The target is a transcriptional repressor from Pseudomonadota.

Target sequence: MSNIETAILKAEQRCRDHGSRLTPRRRQVLRALIEAGEPISAYGLLEVCNTQGLDAMPAMSMYRILDYLVEQQLAHRLESSKKYVACSHINCCTEHFQRTHFLICSECSQVREVEVSEALIASLSGLAGAEGFHLSSRQLEFPGVCKECH

Starting minibinder sequence: MTLDEAFINATKLFAKRFGWSERRRLAFLDNLYWERYYNYSHLTTPEFLEEMAEKMKNKEDKKLLREFTKWLKEYFRRHGGSSERGQ

In silico complex, binder last:
């Protein structure tokens, strides 16, 4: 059984444990997201999926499926680039999903998932509070330059 | 013809007219879909495009969006008559 097939089986179990189902269409999108191996837009996924033999889907349906995958902690939404990535730890416990933040290379768009301690997030929230800001609860995205592009 | 097909075709012709790379065309299309879904799902397509144009800070992007909007309206007029009606 391939690594992708193993990830799909684990994703199906995750959905069942959450009281839902990884339907054939949801499974198709998750597989395409894993196979992309890099951040991909909803439209990019739409093009991939619509060539794979299932009925073509509208763009709004793709967004609903991607929202479902993010809710099931199987994918991450990257707000700054308006793209999605498969969670690199599909079989992780759910408590780690929300501690995951992103380093994004401004030169090559490579994304690294990093876990950030609650203490560090609390410090950032404190600094923001001193300026009259409340940090959103969204996962943070940090632009930078990877060592390959530096 | 569906609204998705119209958006895709409009961006292809617009990109050819202005010499956009495929990457730039896709980024423009991606941004339209993203904003429509997450921020403007309560608006009609004309209302959505007008709101995006009003809120853009970059003068060139605002101009491009308004030109795209004009092109899209003409495309629907030529290929679909009046606006798409419910199916």

Every structure and every outcome described here was computed, and none was measured.

## Trial 1: positions 8, 33 and 37

Changing the binder's isoleucine 8 to valine, tyrosine 33 to phenylalanine and tyrosine 37 to serine gave a far poorer predicted binder, with no reliable placement on the target. In the starting design, Ile8 in helix 1 had rested against target Tyr43. In helix 2, Tyr33 had covered target Ala59, Met60 and Tyr63, while Tyr37 lay against Met60, Tyr63 and Arg64 and hydrogen-bonded to Asp67. Serine is probably too short to reach that surface, although the three replacements were not separated. The starting design remained the current lead.

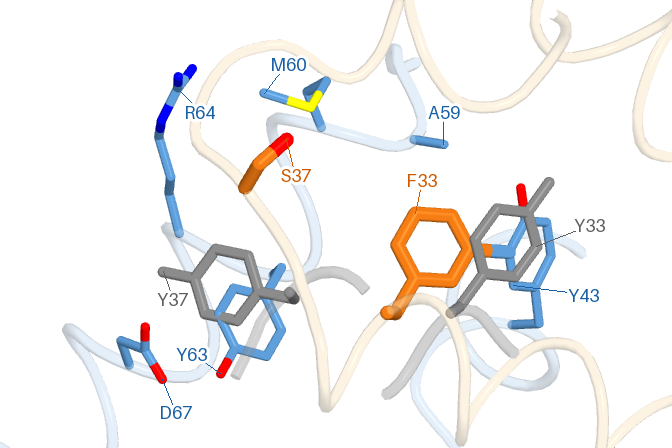
Tyrosine 33 to phenylalanine and tyrosine 37 to serine near target Tyr43, Met60, Tyr63 and Asp67, with old side chains in gray, new ones in orange and target residues in blue. Here and below, any dashes link polar atoms that lie close in one sampled model; the text goes by what most predictions agree on, which may be fewer bonds.

## Trial 2: positions 26, 33 and 82

With leucine 26 changed to arginine, tyrosine 33 to leucine and serine 82 to lysine, the modelled interaction got stronger. Arg26, in helix 2, kept the leucine's contact with target Tyr43 and added a salt bridge to target Glu47, a pairing suited to its long stem and charged tip. Leu33 still met target Ala59 and Tyr63 but no longer Met60. The binder's loop position 82 made no lasting contact before or after. The salt bridge was a plausible but unisolated source of the gain. All three replacements were carried forward as the current lead.

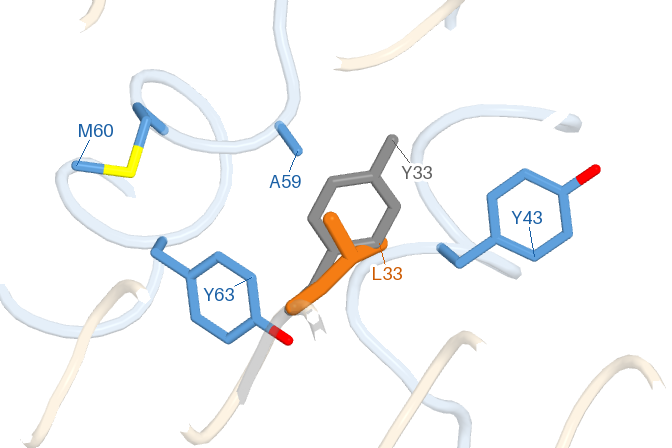
Tyrosine 33 to leucine, with target Tyr43, Ala59, Met60 and Tyr63.

## Trial 3: position 4

Replacing aspartate 4 with threonine left the ranking about the same. Both residues, near the start of helix 1, touched target Ala59 and hydrogen-bonded to its backbone, though threonine lost contact with target Pro58. A short polar side chain seemed sufficient here, even without a charge. The current lead kept Asp4.

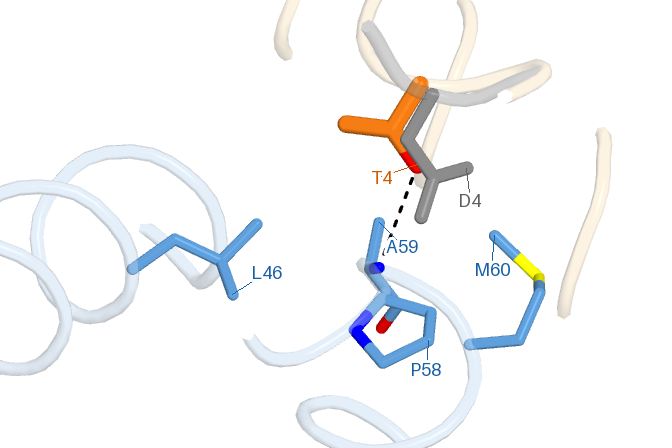
Aspartate 4 to threonine, with target Leu46, Pro58, Ala59 and Met60.

## Trial 4: positions 33 and 34

The combination of leucine 33 to tyrosine and tryptophan 34 to tyrosine ranked worse. The restored Tyr33 kept target Ala59 and Tyr63 and also reached Tyr43. Trp34, in helix 2, had spread across target Arg77, Glu79, Lys82 and Tyr84. Tyr34 hydrogen-bonded to Arg77 and touched Tyr63 and Lys82, but gave up Glu79 and Tyr84. The smaller ring may have covered this strand surface less well, though either replacement could have been responsible. Neither was kept.

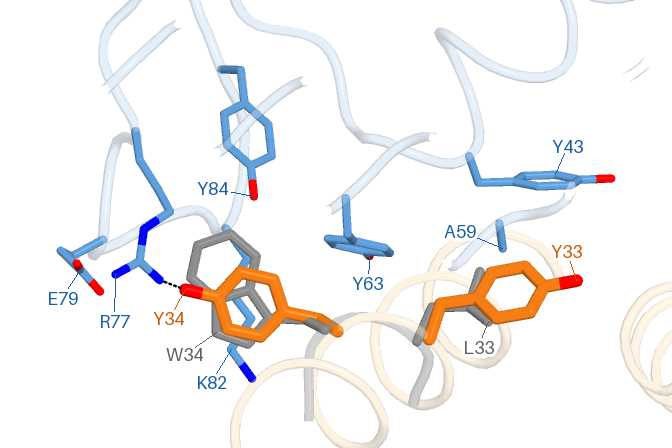
Leucine 33 to tyrosine and tryptophan 34 to tyrosine, with target Tyr43, Tyr63, Arg77, Glu79, Lys82 and Tyr84.

## Trial 5: position 36

Arginine 36 to methionine produced a better predicted binder. The arginine, in helix 2, had made no persistent contact, whereas methionine settled against target Met60. A flexible, nonpolar side chain suits such a neighbor and probably extended the hydrophobic part of the interface. The gain belonged to this single replacement, which entered the current lead.

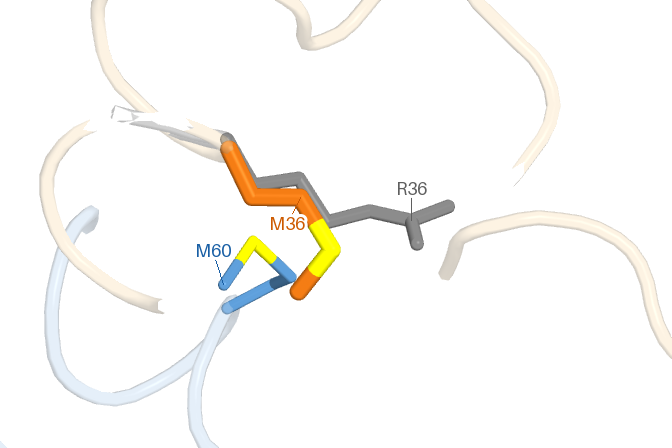
Arginine 36 to methionine, with target Met60.

## Trial 6: positions 25, 34 and 37

Arginine 25 to glutamate, tryptophan 34 to tyrosine and tyrosine 37 to tryptophan were together strongly disfavored by the calculation. Position 25, in helix 2, lost its marginal contact with target Tyr43. Tyr34 again gained a hydrogen bond to target Arg77 while losing Glu79 and Tyr84. Trp37 kept most of the tyrosine's contacts, including a hydrogen bond to target Asp67, but lay less closely against that residue. Binder Met36 also left target Met60, and binder Lys12 formed a hydrogen bond to target Tyr43. Resizing two central rings may have disturbed the fit of the helix. The current lead was unchanged.

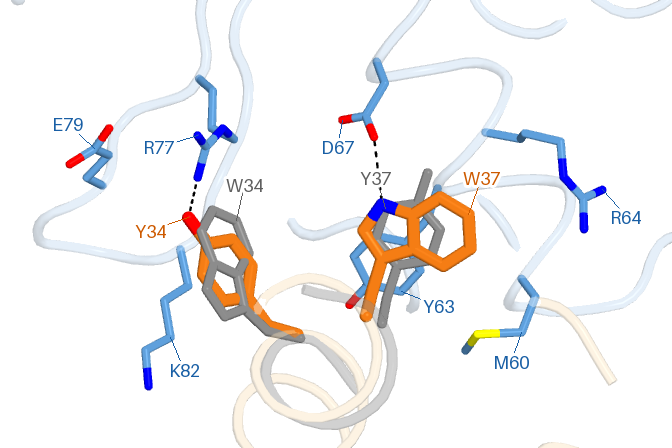
Tryptophan 34 to tyrosine and tyrosine 37 to tryptophan, with target Met60, Tyr63, Asp67, Arg77, Glu79 and Lys82.

## Trial 7: position 13

When leucine 13 was changed to alanine, the modelled interaction became much weaker. Neither residue at this helix 1 position engaged the target. Elsewhere, binder Trp34 stopped resting against target Tyr63 and binder Leu33 reached target Tyr43, shifts that hardly explained so large a loss. Leu13 may support the binder's own fold, and it was retained.

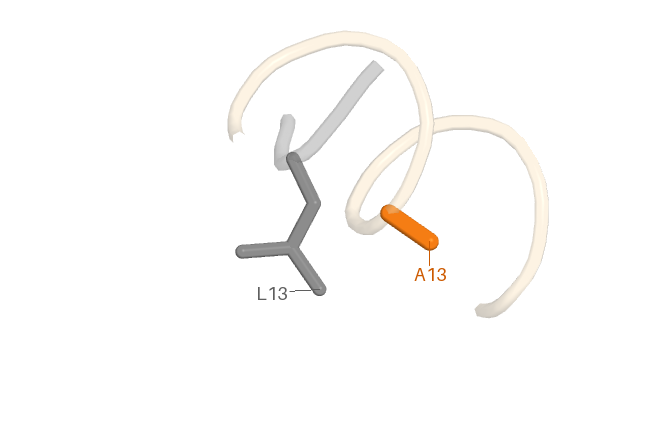
Leucine 13 to alanine, with no target residue near enough to be drawn.

## Trial 8: positions 33 and 38

Leucine 33 to valine with tyrosine 38 to arginine ranked far worse, and the binder could not be positioned with confidence. Leu33 had touched target Ala59 and Tyr63. Tyr38, in helix 2, had lain against target Tyr63, Asp67 and Arg77 and hydrogen-bonded to Asp67, Arg77 and Tyr84. Arginine would put a positive charge beside target Arg77, while valine is shorter than leucine and less suited to a helix. Either could have contributed, and both were discarded.

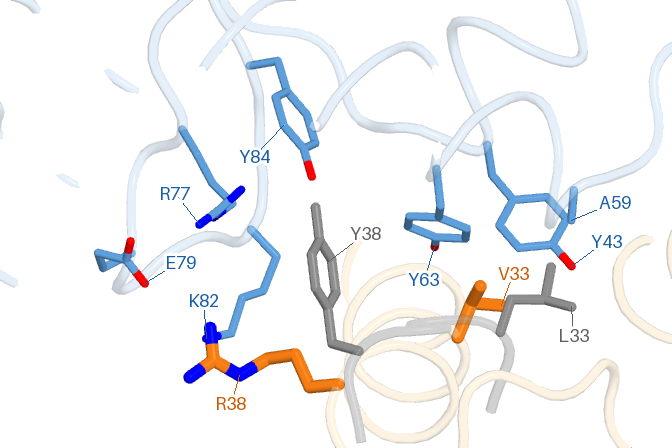
Leucine 33 to valine and tyrosine 38 to arginine, with target Ala59, Tyr63, Arg77 and Tyr84.

## Trial 9: positions 35, 37 and 38

A variant carrying glutamate 35 to aspartate, tyrosine 37 to alanine and tyrosine 38 to phenylalanine was a much poorer predicted binder, without a dependable bound arrangement. Glu35, in helix 2, had formed a salt bridge with target Lys82. The other replacements removed the ring at position 37 and both hydroxyl groups that had bonded to target Asp67, which probably deprived the helix of a central anchor. None was adopted.

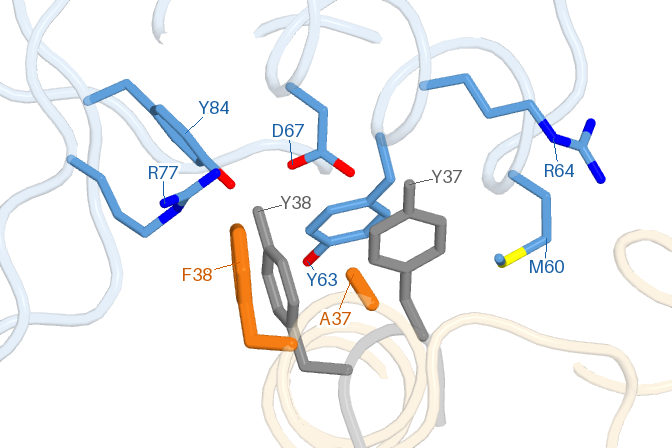
Tyrosine 37 to alanine and tyrosine 38 to phenylalanine, with target Met60, Tyr63, Arg64, Asp67, Arg77 and Tyr84.

## Trial 10: position 4

Aspartate 4 to glutamate weakened the modelled interaction. The longer side chain kept target Pro58 and Ala59 and added Met60, including a hydrogen bond to its backbone. However, binder Leu33 moved from target Ala59 to Tyr43, and binder Trp34 no longer lay against target Tyr63. Given that threonine had been tolerated, the extra length may have nudged the binder out of position. Asp4 stayed.

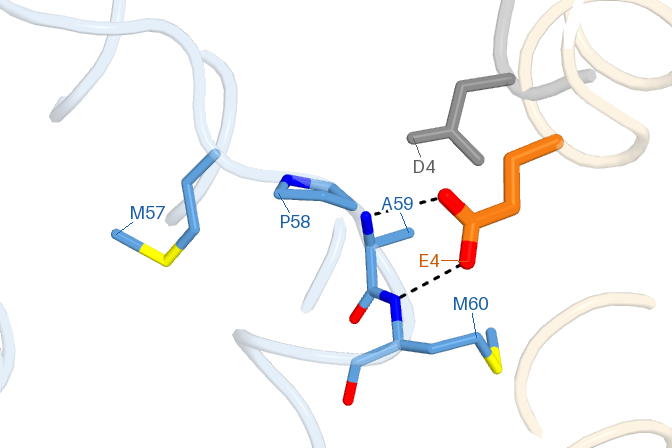
Aspartate 4 to glutamate, with target Met57, Pro58, Ala59 and Met60.

## Trial 11: positions 8 and 35

The calculation disfavored isoleucine 8 to alanine combined with glutamate 35 to aspartate. Ala8 only grazed target Tyr43, where isoleucine had supplied a substantial nonpolar surface. Asp35 preserved the salt bridge to target Lys82, but binder Asn31 lost its hydrogen bond to that lysine, and binder Trp34 its close fit against target Tyr63. Thinner coverage of Tyr43 or rearrangement around Lys82 could account for the result. The current lead stood.

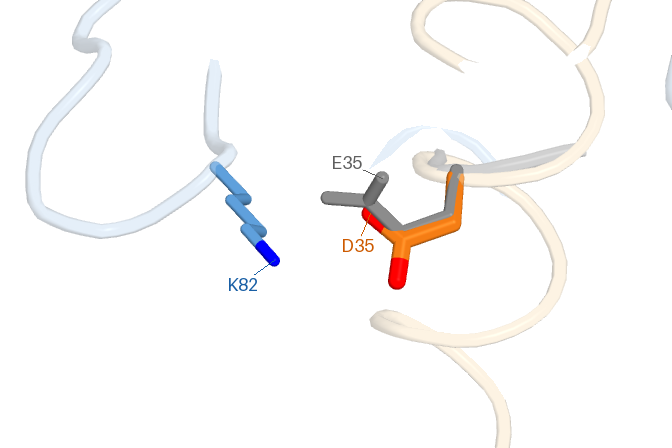
Glutamate 35 to aspartate, with target Lys82.

## Trial 12: positions 29, 37 and 38

Changing leucine 29 to alanine, tyrosine 37 to aspartate and tyrosine 38 to methionine made the ranking fall sharply, and no credible complex emerged. Leu29, in helix 2, had rested against target Tyr43, which alanine would struggle to reach. Both rings beside target Tyr63 were also gone, and Asp37 would bring a negative charge close to target Asp67. These likely costs could not be told apart, and the variant was dropped.

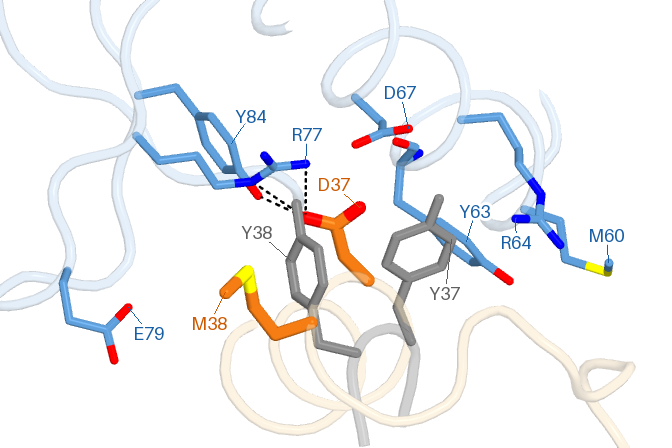
Tyrosine 37 to aspartate and tyrosine 38 to methionine, with target Met60, Tyr63, Arg64, Asp67, Arg77 and Tyr84.

## Trial 13: position 31

Asparagine 31 to tyrosine yielded a poorer predicted binder. The asparagine, in helix 2, had hydrogen-bonded to target Lys82, whereas the tyrosine merely leaned against it. Binder Trp34 also drew away from the side of target Tyr63. A compact hydrogen-bond acceptor appeared to suit the lysine better than a bulky ring, and Asn31 remained.

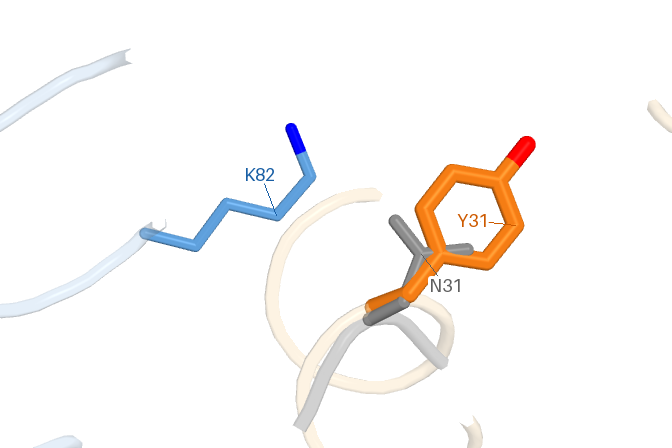
Asparagine 31 to tyrosine, with target Lys82.

## Trial 14: positions 4 and 38

With aspartate 4 changed to leucine and tyrosine 38 to phenylalanine, the design ranked worse. Leu4 lost the hydrogen bond to the backbone of target Ala59 and only brushed target Tyr43 and Leu46. Phe38 stayed against target Tyr63 and Arg77 but, lacking a hydroxyl, could not bond to Asp67, Arg77 or Tyr84. Both replacements removed polar links, so neither could be singled out, and neither was carried forward.

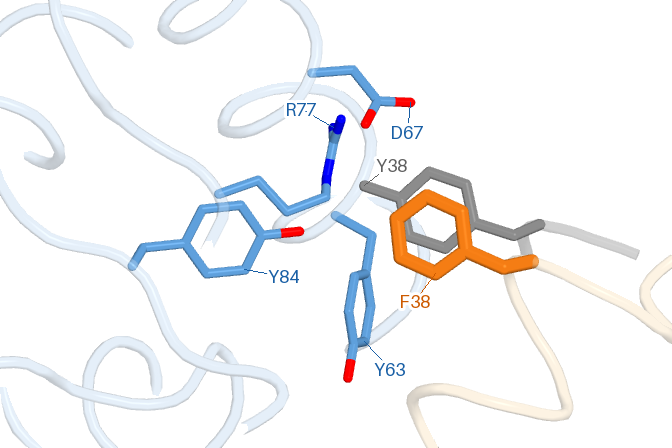
Tyrosine 38 to phenylalanine, with target Tyr63, Asp67, Arg77 and Tyr84.

## Trial 15: positions 25 and 38

The modelled interaction got weaker with arginine 25 to leucine and tyrosine 38 to isoleucine. Leu25 lacked the arginine's faint contact with target Tyr43. Ile38 touched only target Tyr63 and made none of the tyrosine's hydrogen bonds, presumably because it is shorter and wholly nonpolar. Binder Leu33, Trp34 and Met36 also lost close contact with target Ala59, Tyr63 and Met60, respectively. The current lead was retained.

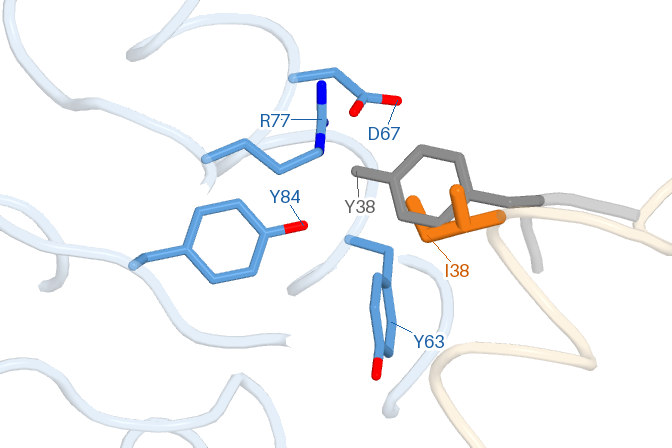
Tyrosine 38 to isoleucine, with target Tyr63, Asp67, Arg77 and Tyr84.

## Trial 16: positions 26, 33 and 35

Arginine 26 to tyrosine, leucine 33 to isoleucine and glutamate 35 to tryptophan were heavily disfavored by the calculation, which found no trustworthy binding position. The aromatic replacements removed the charges that had paired with target Glu47 and Lys82. Isoleucine, branched close to the backbone, may also have fitted less well against target Ala59 and Tyr63. Their individual effects were unresolved, and all were set aside.

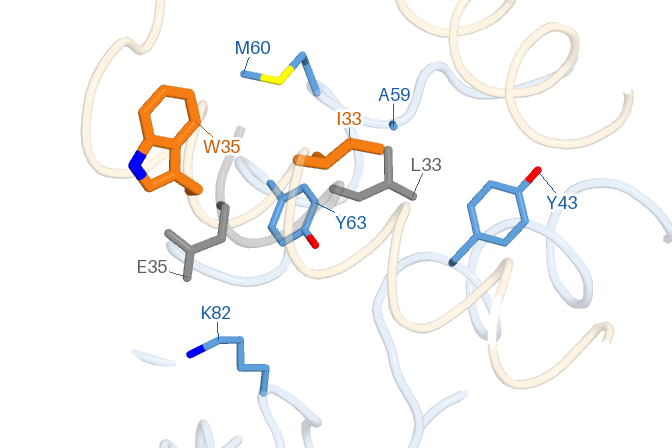
Leucine 33 to isoleucine and glutamate 35 to tryptophan, with target Tyr43, Ala59, Met60, Tyr63 and Lys82.

## Trial 17: position 25

On its own, arginine 25 to leucine made no appreciable difference to the ranking. The slight contact with target Tyr43 disappeared. Binder Met36 left target Met60, while binder Asp4 bonded to that residue's backbone and binder Leu33 reached target Tyr43, changes that may have offset one another. This result pointed to tyrosine 38 to isoleucine as the main cause of the loss in trial 15. The current lead kept Arg25.

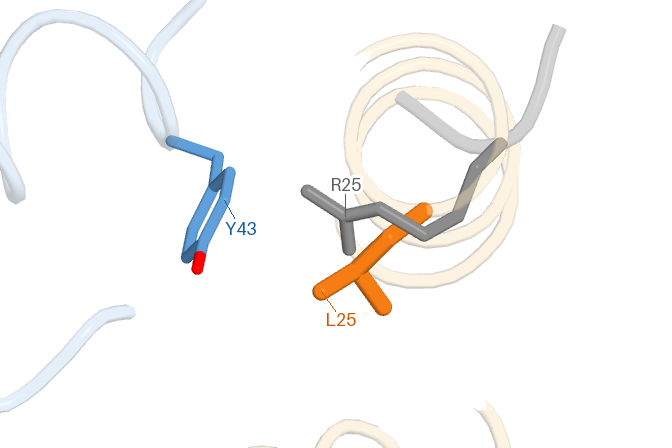
Arginine 25 to leucine, with target Tyr43.

## Trial 18: positions 3 and 52

Leucine 3 to asparagine together with methionine 52 to lysine gave a better predicted binder. Neither position, in helix 1 and helix 3 respectively, held a contact with the target before or after. Binder Leu33 gained target Tyr43 and Met60, while binder Glu35 lost its salt bridge to target Lys82. The contacts did not clearly explain the gain, although the more polar residues may have suited the binder's own surface. The variant became the current lead.

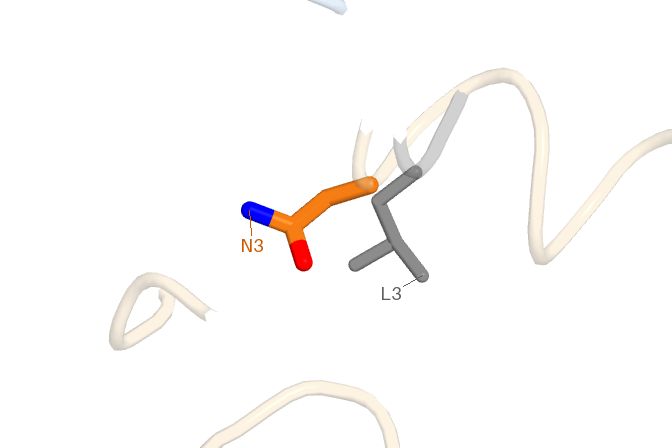
Leucine 3 to asparagine, with no target residue within drawing range.

## Trial 19: positions 26 and 38

Replacing arginine 26 with phenylalanine and tyrosine 38 with tryptophan ranked far worse, leaving the binder's placement uncertain. Phenylalanine could not reproduce the salt bridge to target Glu47. Tryptophan lacked the hydroxyl that had bonded to target Asp67 and Tyr84, and its larger ring may have crowded the site. Neither replacement was isolated or kept.

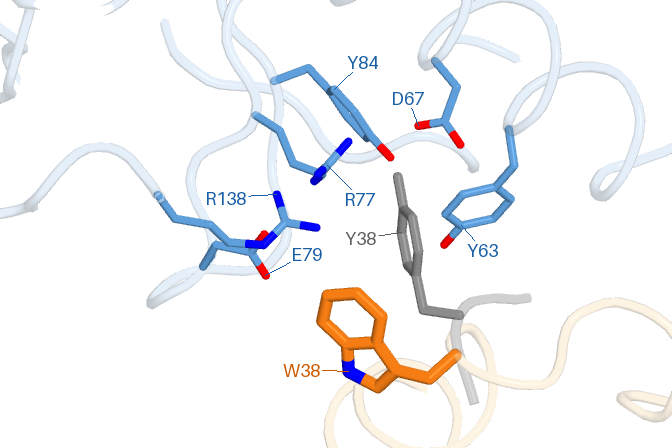
Tyrosine 38 to tryptophan, with the variant laid onto the earlier design's pose beside target Tyr63, Asp67, Arg77, Glu79, Tyr84 and Arg138.

## Final design and target preferences

The best design was that of trial 18, which ranked far better than the start and had a confidently predicted interface. It carried leucine 3 to asparagine, leucine 26 to arginine, tyrosine 33 to leucine, arginine 36 to methionine, methionine 52 to lysine and serine 82 to lysine.

Final sequence: MTNDEAFINATKLFAKRFGWSERRRRAFLDNLLWEMYYNYSHLTTPEFLEEKAEKMKNKEDKKLLREFTKWLKEYFRRHGGKSERGQ

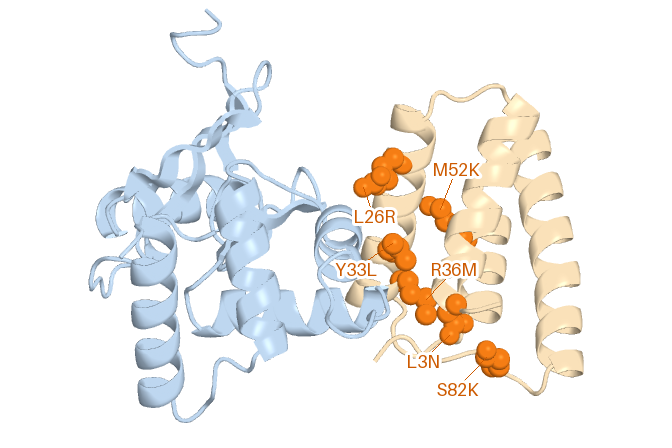
The whole final complex, with the target in pale blue, the binder in pale orange and side chains that differ from the start as orange spheres.

The predictions favored an interface carried mainly by binder helix 2, with aromatic residues at its center. Trp34 spanned target Tyr63 and the strand residues from Arg77 to Tyr84, while Tyr37 and Tyr38 combined ring contact at target Tyr63 with hydrogen bonds to Asp67. Every variant that altered one of these three ranked worse, although always alongside other replacements.

Around this center, the calculations favored nonpolar side chains: Ile8 and Leu29 against target Tyr43, Leu33 between Tyr43, Ala59, Met60 and Tyr63, and Met36 against Met60. At the edges, the favored designs had a short polar residue at position 4 for the backbone of target Ala59, Arg26 opposite target Glu47 and a compact acceptor at position 31 for target Lys82. Binder Asp30 bonded to target Ser41 but was never varied, and the salt bridge from binder Glu35 appeared dispensable.

The predictions argued against replacing the central rings, lengthening position 4, placing a bulky ring at position 31 or exchanging Arg26 for an aromatic residue, the last seen only in combinations. They also disfavored trimming binder Leu13, even though it lay outside the interface.